# Variants of a minibinder against an Acinetobacter MarR regulator

The target was a MarR family transcriptional regulator from Acinetobacter.

Target sequence: MKHPLDNKTVDCFNSKYAVKHGERMILVLKNIINKRGRTSMKEVQGWIGISSSASGTFVRQLIAAGYLETNSKRPVSLKATEKAKQLFGVAA

The site was a mostly helical surface with a hydrophobic patch, bordered by charged and polar side chains and the target's N-terminal segment. The binder, an 89-residue miniprotein, faced it with three helices.

Starting binder: QNEELEKEAKRLLQYKPPEIVFMIGRILKDIREAFKKNPKEYAPYELKFAQDALFIAKAYMKLKGTKNKKLKKLIKEIEELIEEIKAYM

In silico complex, binder last:
Amino acid sequence: MKHPLDNKTVDCFNSKYAVKHGERMILVLKNIINKRGRTSMKEVQGWIGISSSASGTFVRQLIAAGYLETNSKRPVSLKATEKAKQLFGVAA
Amino acid sequence: QNEELEKEAKRLLQYKPPEIVFMIGRILKDIREAFKKNPKEYAPYELKFAQDALFIAKAYMKLKGTKNKKLKKLIKEIEELIEEIKAYM
Repeated sequence: MKHPLDNKTVDCFNSKYAVKHGERMILVLKNIINKRGRTSMKEVQGWIGISSSASGTFVRQLIAAGYLETNSKRPVSLKATEKAKQLFGVAA
Repeated sequence: QNEELEKEAKRLLQYKPPEIVFMIGRILKDIREAFKKNPKEYAPYELKFAQDALFIAKAYMKLKGTKNKKLKKLIKEIEELIEEIKAYM
């Protein structure tokens, strides 16, 4: 999340944006965990309904935070890390 | 303003406590990063964000009726951050 510099929108709007961004992250992580396999970038884009470029940025944020990992091959595929599974994993 | 935050807390009841810890923990991390980068210019905004996050977390905990230990710890961390920002200002 990045803080906007617009003083008129700082109060309530920024808090709602931050919450909504976190909700999208939870959605993606749960879907990847529940798939039991690797996930394509197209699948992520389909789940959150945003542009390919925005989806790439979103995924990179989750990788940087330690919740997702990628293969080193093409096409790129995604898998949830143990950190993500411990937080959002389906209870056995 | 508190009315809007209560509305957000009620909407968040659809999530489990660990999910709230994740979402609000992200907000806290972002506040700390922005505060470190340019504390003098953005301290009033970071204070407001931290106070809003605290309100939402406390309201969620009360409305959900949860005693989740990680959520209680997060709330305490937000309170400490608020005091740190206030002391800087």

All structures and binding outcomes here were predicted computationally, and none was measured. Each mutant was compared with the baseline, the best design up to that point.

1. With Q1S, the binder's engagement with the target was predicted to be preserved. Gln1 had no steady partner, and serine only grazed target Cys12. The pose shifted, and binder Phe22 lost contact with target Leu87. The edit was not kept.

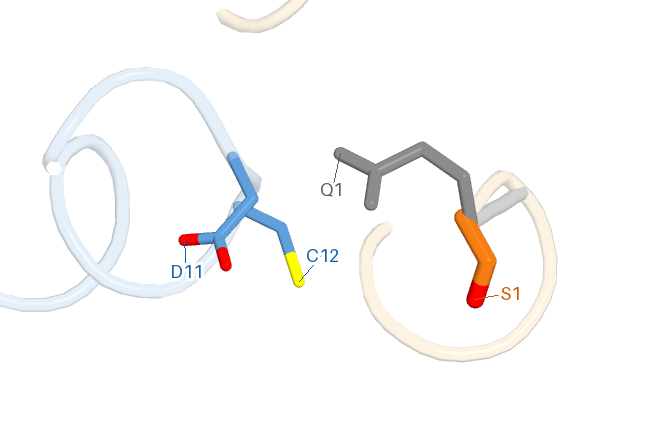
Q1S beside target Asp11 and Cys12, with the old side chain gray, the new one orange and target residues blue. Throughout, dashed lines are the polar contacts of just the one model drawn; the description keeps to bonds found in a majority of the models.

2. In this binder, R11K, E41D and D52N together reduced predicted binding. Arg11 had formed a salt bridge with target Glu23, Asp52 had hydrogen-bonded to target Ser15, and Glu41 had no steady contact. The mutant could not be placed reliably, so the responsible edit remained unclear, and the baseline stood.

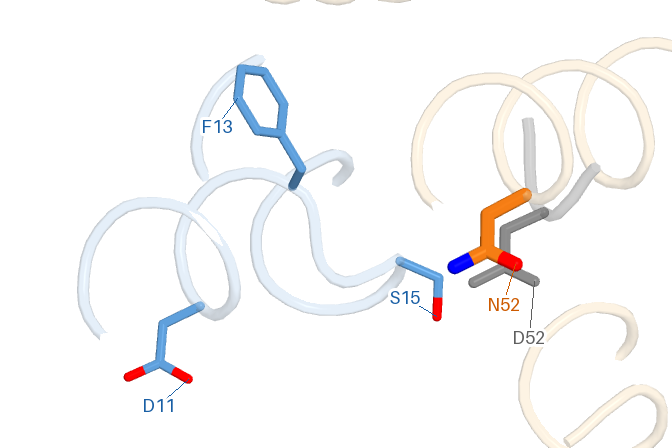
D52N with target Asp11, Phe13 and Ser15.

3. As far as modelled binding went, Q1R, E19M and M23K were jointly detrimental and were dropped. No dependable pose emerged. On helix 2, Glu19 had paired with target Lys30, and Met23 had lain against target Gly22, Glu23 and Ile26. Losing a salt bridge and burying a charge were both plausible costs.

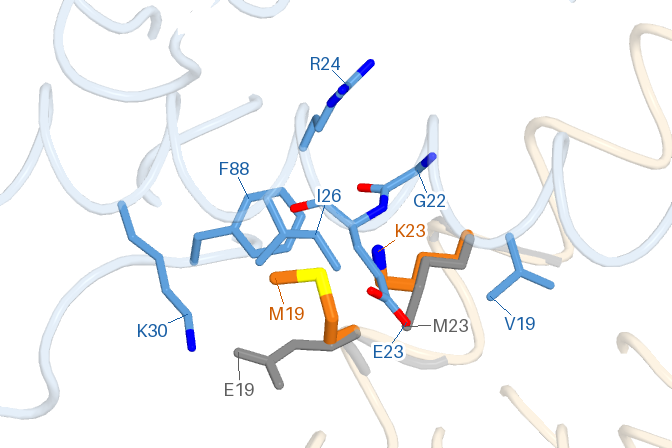
M23K and E19M laid onto the earlier pose, near target Gly22, Glu23, Ile26 and Lys30.

4. When the binder took on R26F, its predicted engagement was enhanced. Arg26, on helix 2, had rested against target Met25 alone, whereas phenylalanine also reached Leu62, Ala65 and Tyr67. An aromatic ring probably suited this largely nonpolar patch better than a charged group. This mutant became the baseline.

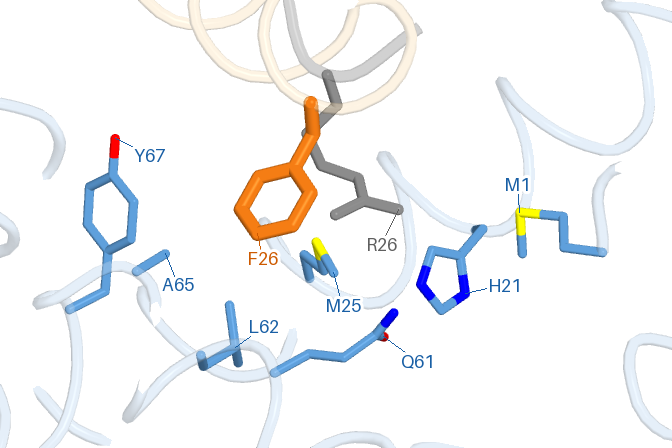
R26F among target Met25, Leu62, Ala65 and Tyr67.

5. L12S sharply reduced predicted binding and was discarded. Leu12, on helix 1, had covered target Val19, and the mutant found no convincing pose. A small polar serine presumably could not replace that hydrophobic contact.

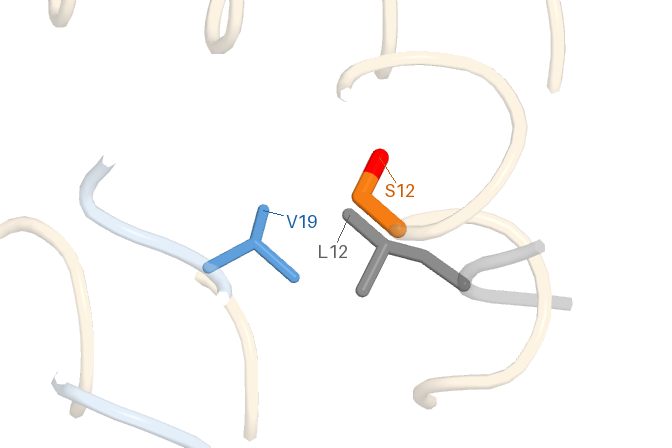
L12S opposite target Val19.

6. For predicted binding, Q1S, K37S and F49S were beneficial together, and all were carried forward. On helix 3, Ser49 hydrogen-bonded to target Asn14, where phenylalanine had only packed. Ser1 brushed target Cys12, position 37 stayed out of contact, and binder Tyr45 gained packing against target Lys8. A polar partner for Asn14 may have helped, though this mutant did not isolate it.

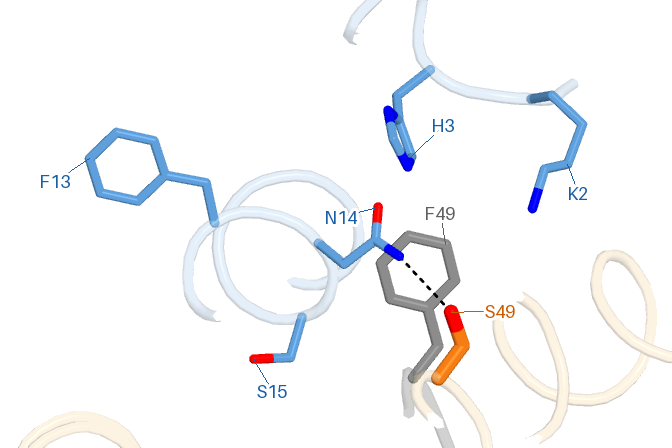
F49S near target Lys2, Asn14 and Ser15.

7. With L12H, M23V and K48N, engagement was expected to be severely impaired, and the baseline stood. Leu12 and Met23 had both touched target Val19, while Lys48 had formed a salt bridge with target Asp11. No reliable pose remained, perhaps because packing and charge pairing were disturbed at once.

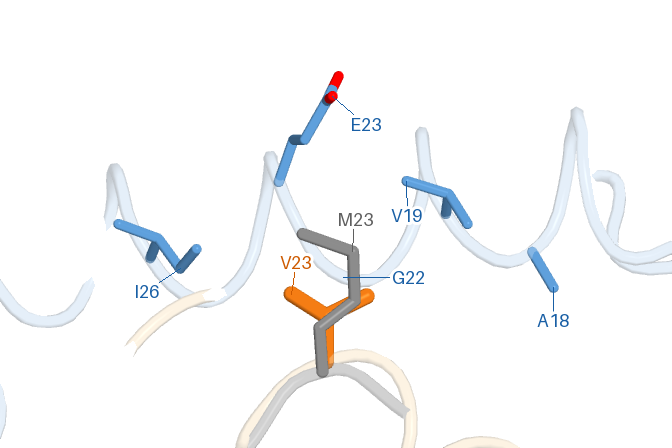
M23V with target Val19, Gly22 and Glu23.

8. A9V did not appreciably alter predicted binding and was not retained. Neither side chain at this helix 1 position made steady contact with the target. Binder Tyr45 lost its contact with target Lys8 at no evident cost.

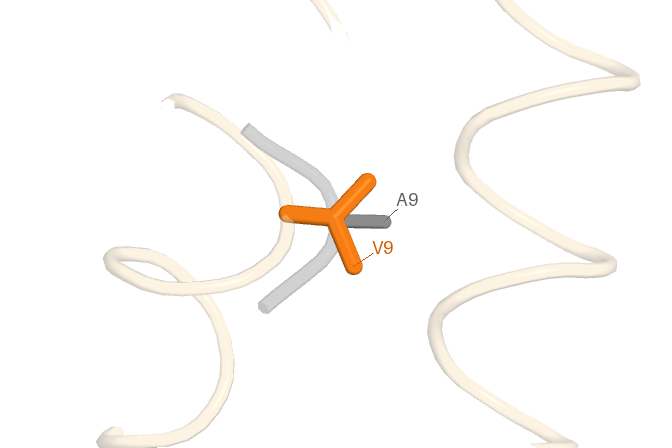
A9V, with no target residue close enough to be drawn.

9. As far as computed binding went, E8I was beneficial and entered the baseline. Glu8, on helix 1, had touched target Val19 but sat near the like-charged target Glu23. Isoleucine kept the Val19 contact and added target Lys16, probably relieving repulsion while extending nonpolar packing. Binder Tyr45 again left target Lys8.

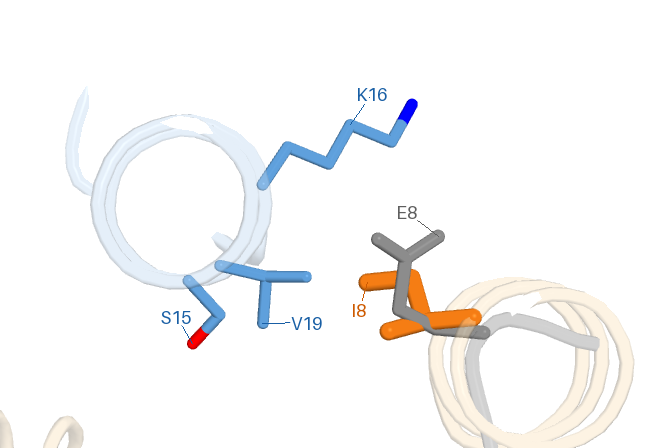
E8I beside target Ser15, Lys16 and Val19.

10. When the binder took on F26R, its predicted engagement was impaired. The ring had lain against target Met25, Gln61 and Ala65, while arginine barely reached Ala65. This reversal supported a preference for aromatic packing here, and Phe26 stayed.

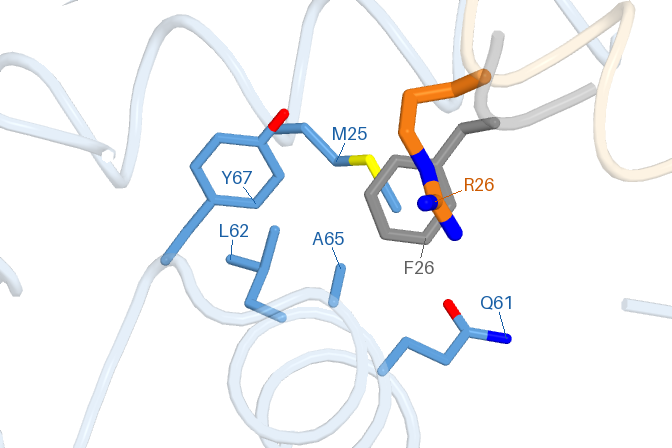
F26R among target Met25, Gln61 and Ala65.

11. Together, M23E, F26V and D30H greatly reduced predicted binding and were dropped. The mutant had no trustworthy pose. Glutamate at 23 would have brought a negative charge toward target Glu23, and valine at 26 probably lacked the ring's reach. Asp30 had only grazed target Gln61, but the individual costs could not be separated.

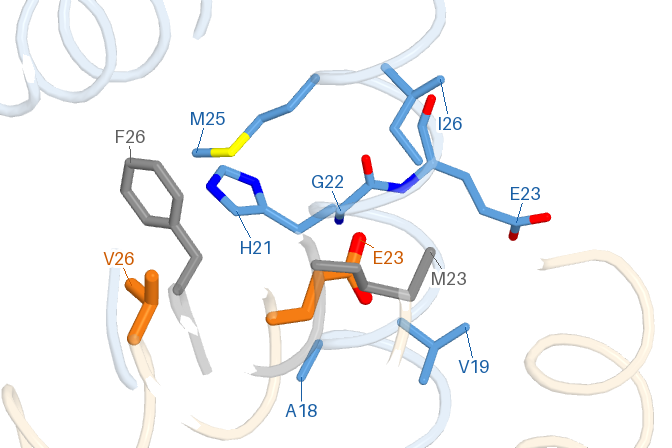
F26V and M23E laid onto the earlier pose, near target Val19, Gly22, Glu23 and Met25.

12. For modelled binding, Y15L was strongly detrimental. Tyr15, in the loop after helix 1, had hydrogen-bonded to target Glu23 and packed against it and Ile26. Leucine offered neither hydroxyl nor ring, which may explain why the mutant could not be placed with confidence. Tyrosine was kept.

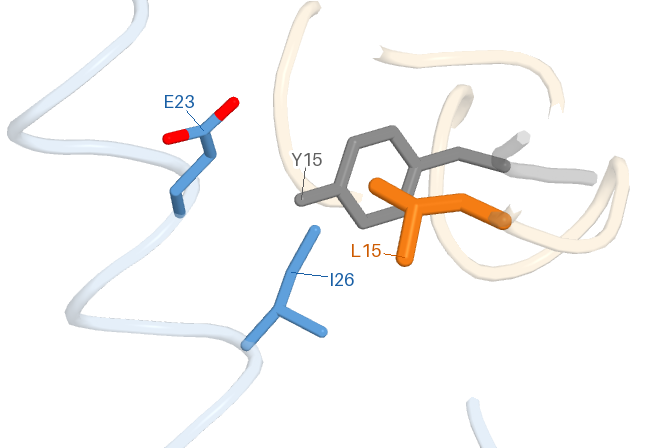
Y15L with target Glu23 and Ile26.

13. With R11K and S49E, engagement was predicted to be enhanced, and both joined the baseline. Lys11 preserved the salt bridge to target Glu23. Ser49 by then had no steady contact, whereas glutamate paired with target Lys2 and hydrogen-bonded to Asn14. Binder Ser1 also gained hydrogen bonds to target Asp11, although binder Glu4 came near that same negative charge. The contacts pointed to Glu49, but neither edit was tested alone.

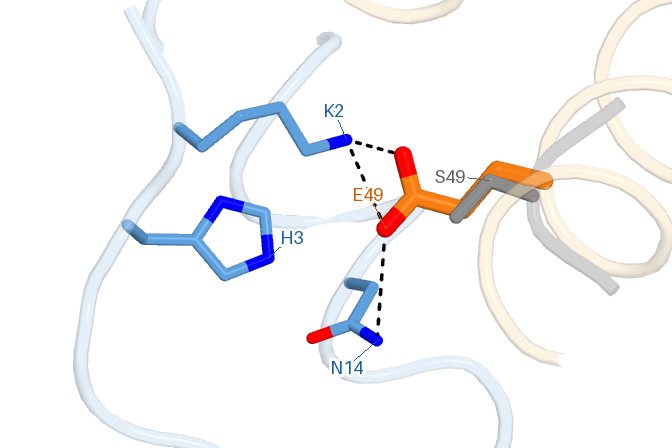
S49E beside target Lys2, His3 and Asn14.

14. In this binder, E46F reduced predicted binding steeply and was rejected. On helix 3, it traded a salt bridge with target Lys2 for packing against target Phe13. Binder Glu49 gained a hydrogen bond to the backbone of target Ser15, but Ser1 lost its bonds to target Asp11. The new contacts apparently could not make up for those lost.

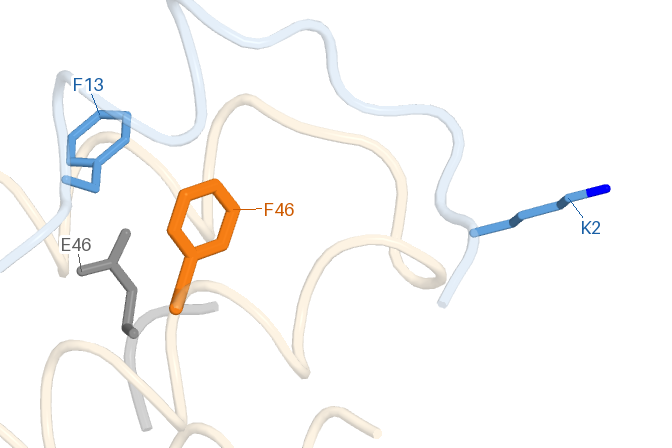
E46F with target Lys2 and Phe13.

15. As far as predicted binding went, P18N, F26R and E49Q were detrimental and were not kept. Position 18 only brushed target Leu87 either way. Arg26 loosened the packing around target Met25, and Gln49 lost the bonds to target Lys2 and Asn14. F26R had already hurt alone, so the other edits' share was uncertain.

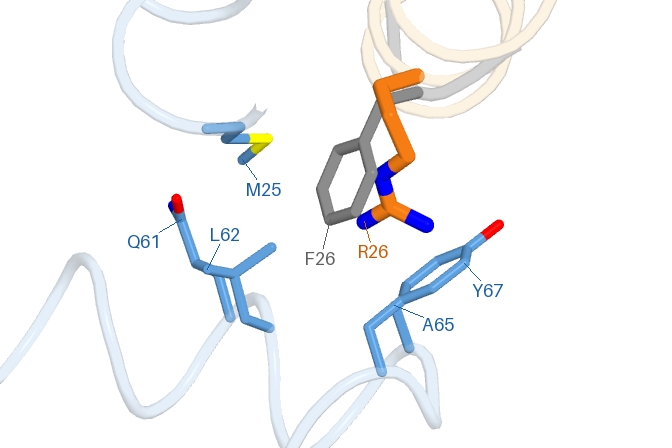
F26R near target Met25, Gln61, Ala65 and Tyr67.

16. Once the binder took on S1Y, its modelled engagement was badly impaired, so serine stayed. Tyrosine lay against target Asp11 and Cys12 but gave up serine's hydrogen bonds to Asp11, and binder Ala34 left target Lys2. Since glutamine and serine had earlier been interchangeable, the bulky ring may have mattered as well as the lost bonds.

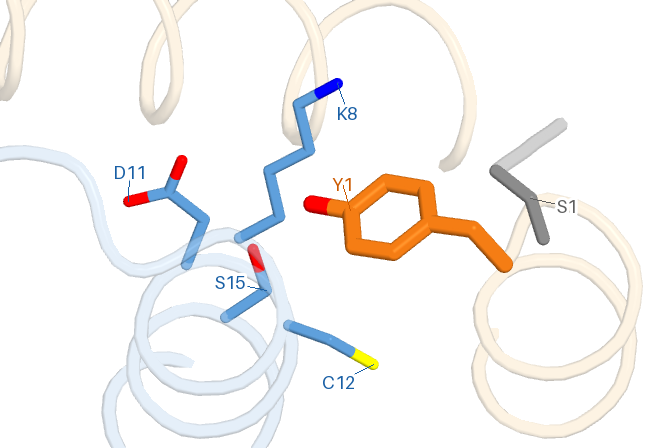
S1Y beside target Asp11 and Cys12.

17. L12M, E46Y and D52N together greatly reduced predicted binding and were discarded. Met12 still covered target Val19, but Tyr46 lost the salt bridge to target Lys2, and Asn52 lost the hydrogen bond to target Ser15. The pose shifted, and binder Asp30 lost its bond to the backbone of target Met1. Removing the helix 3 carboxylates seemed the likeliest cause.

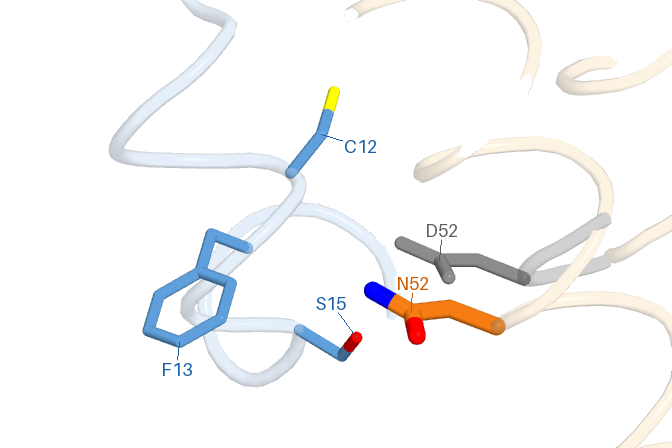
D52N near target Cys12, Phe13 and Ser15.

The best design was mutant 13, predicted to bind far better than the start, with a confidently modelled interface. Relative to the start, it carried Q1S, E8I, R11K, R26F, K37S and F49E.

Final binder: SNEELEKIAKKLLQYKPPEIVFMIGFILKDIREAFKSNPKEYAPYELKEAQDALFIAKAYMKLKGTKNKKLKKLIKEIEELIEEIKAYM

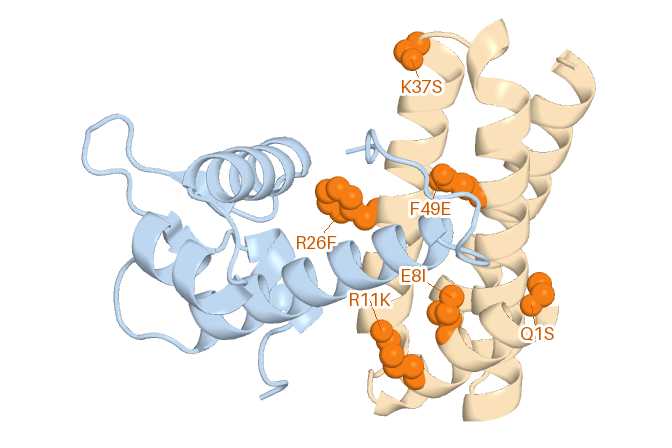
The final complex, with the target pale blue, the binder pale orange and side chains that differ from the start as orange spheres.

The predictions favored a hydrophobic center. Single edits supported an aromatic ring at binder position 26 against target Met25, Ala65 and Tyr67, aliphatic side chains at 8 and 12 over target Val19, and tyrosine at 15 to meet target Glu23 and Ile26. Binder Phe22, Met23 and Ile27 completed this surface, although Met23 was changed only in combination and the other two never.

Around that center, they favored matched polar partners. The clearest was binder Glu46 opposite target Lys2. Less direct evidence supported glutamate at 49 for target Lys2 and Asn14, aspartate at 52 for target Ser15, glutamate at 19 for target Lys30, a positive charge at 11 for target Glu23, and serine at 1 for target Asp11.

On the binder, the predictions argued against arginine at 26, glutamate at 8, serine at 12, leucine at 15, aromatic rings at 1 or 46 and, more tentatively, either charge at 23.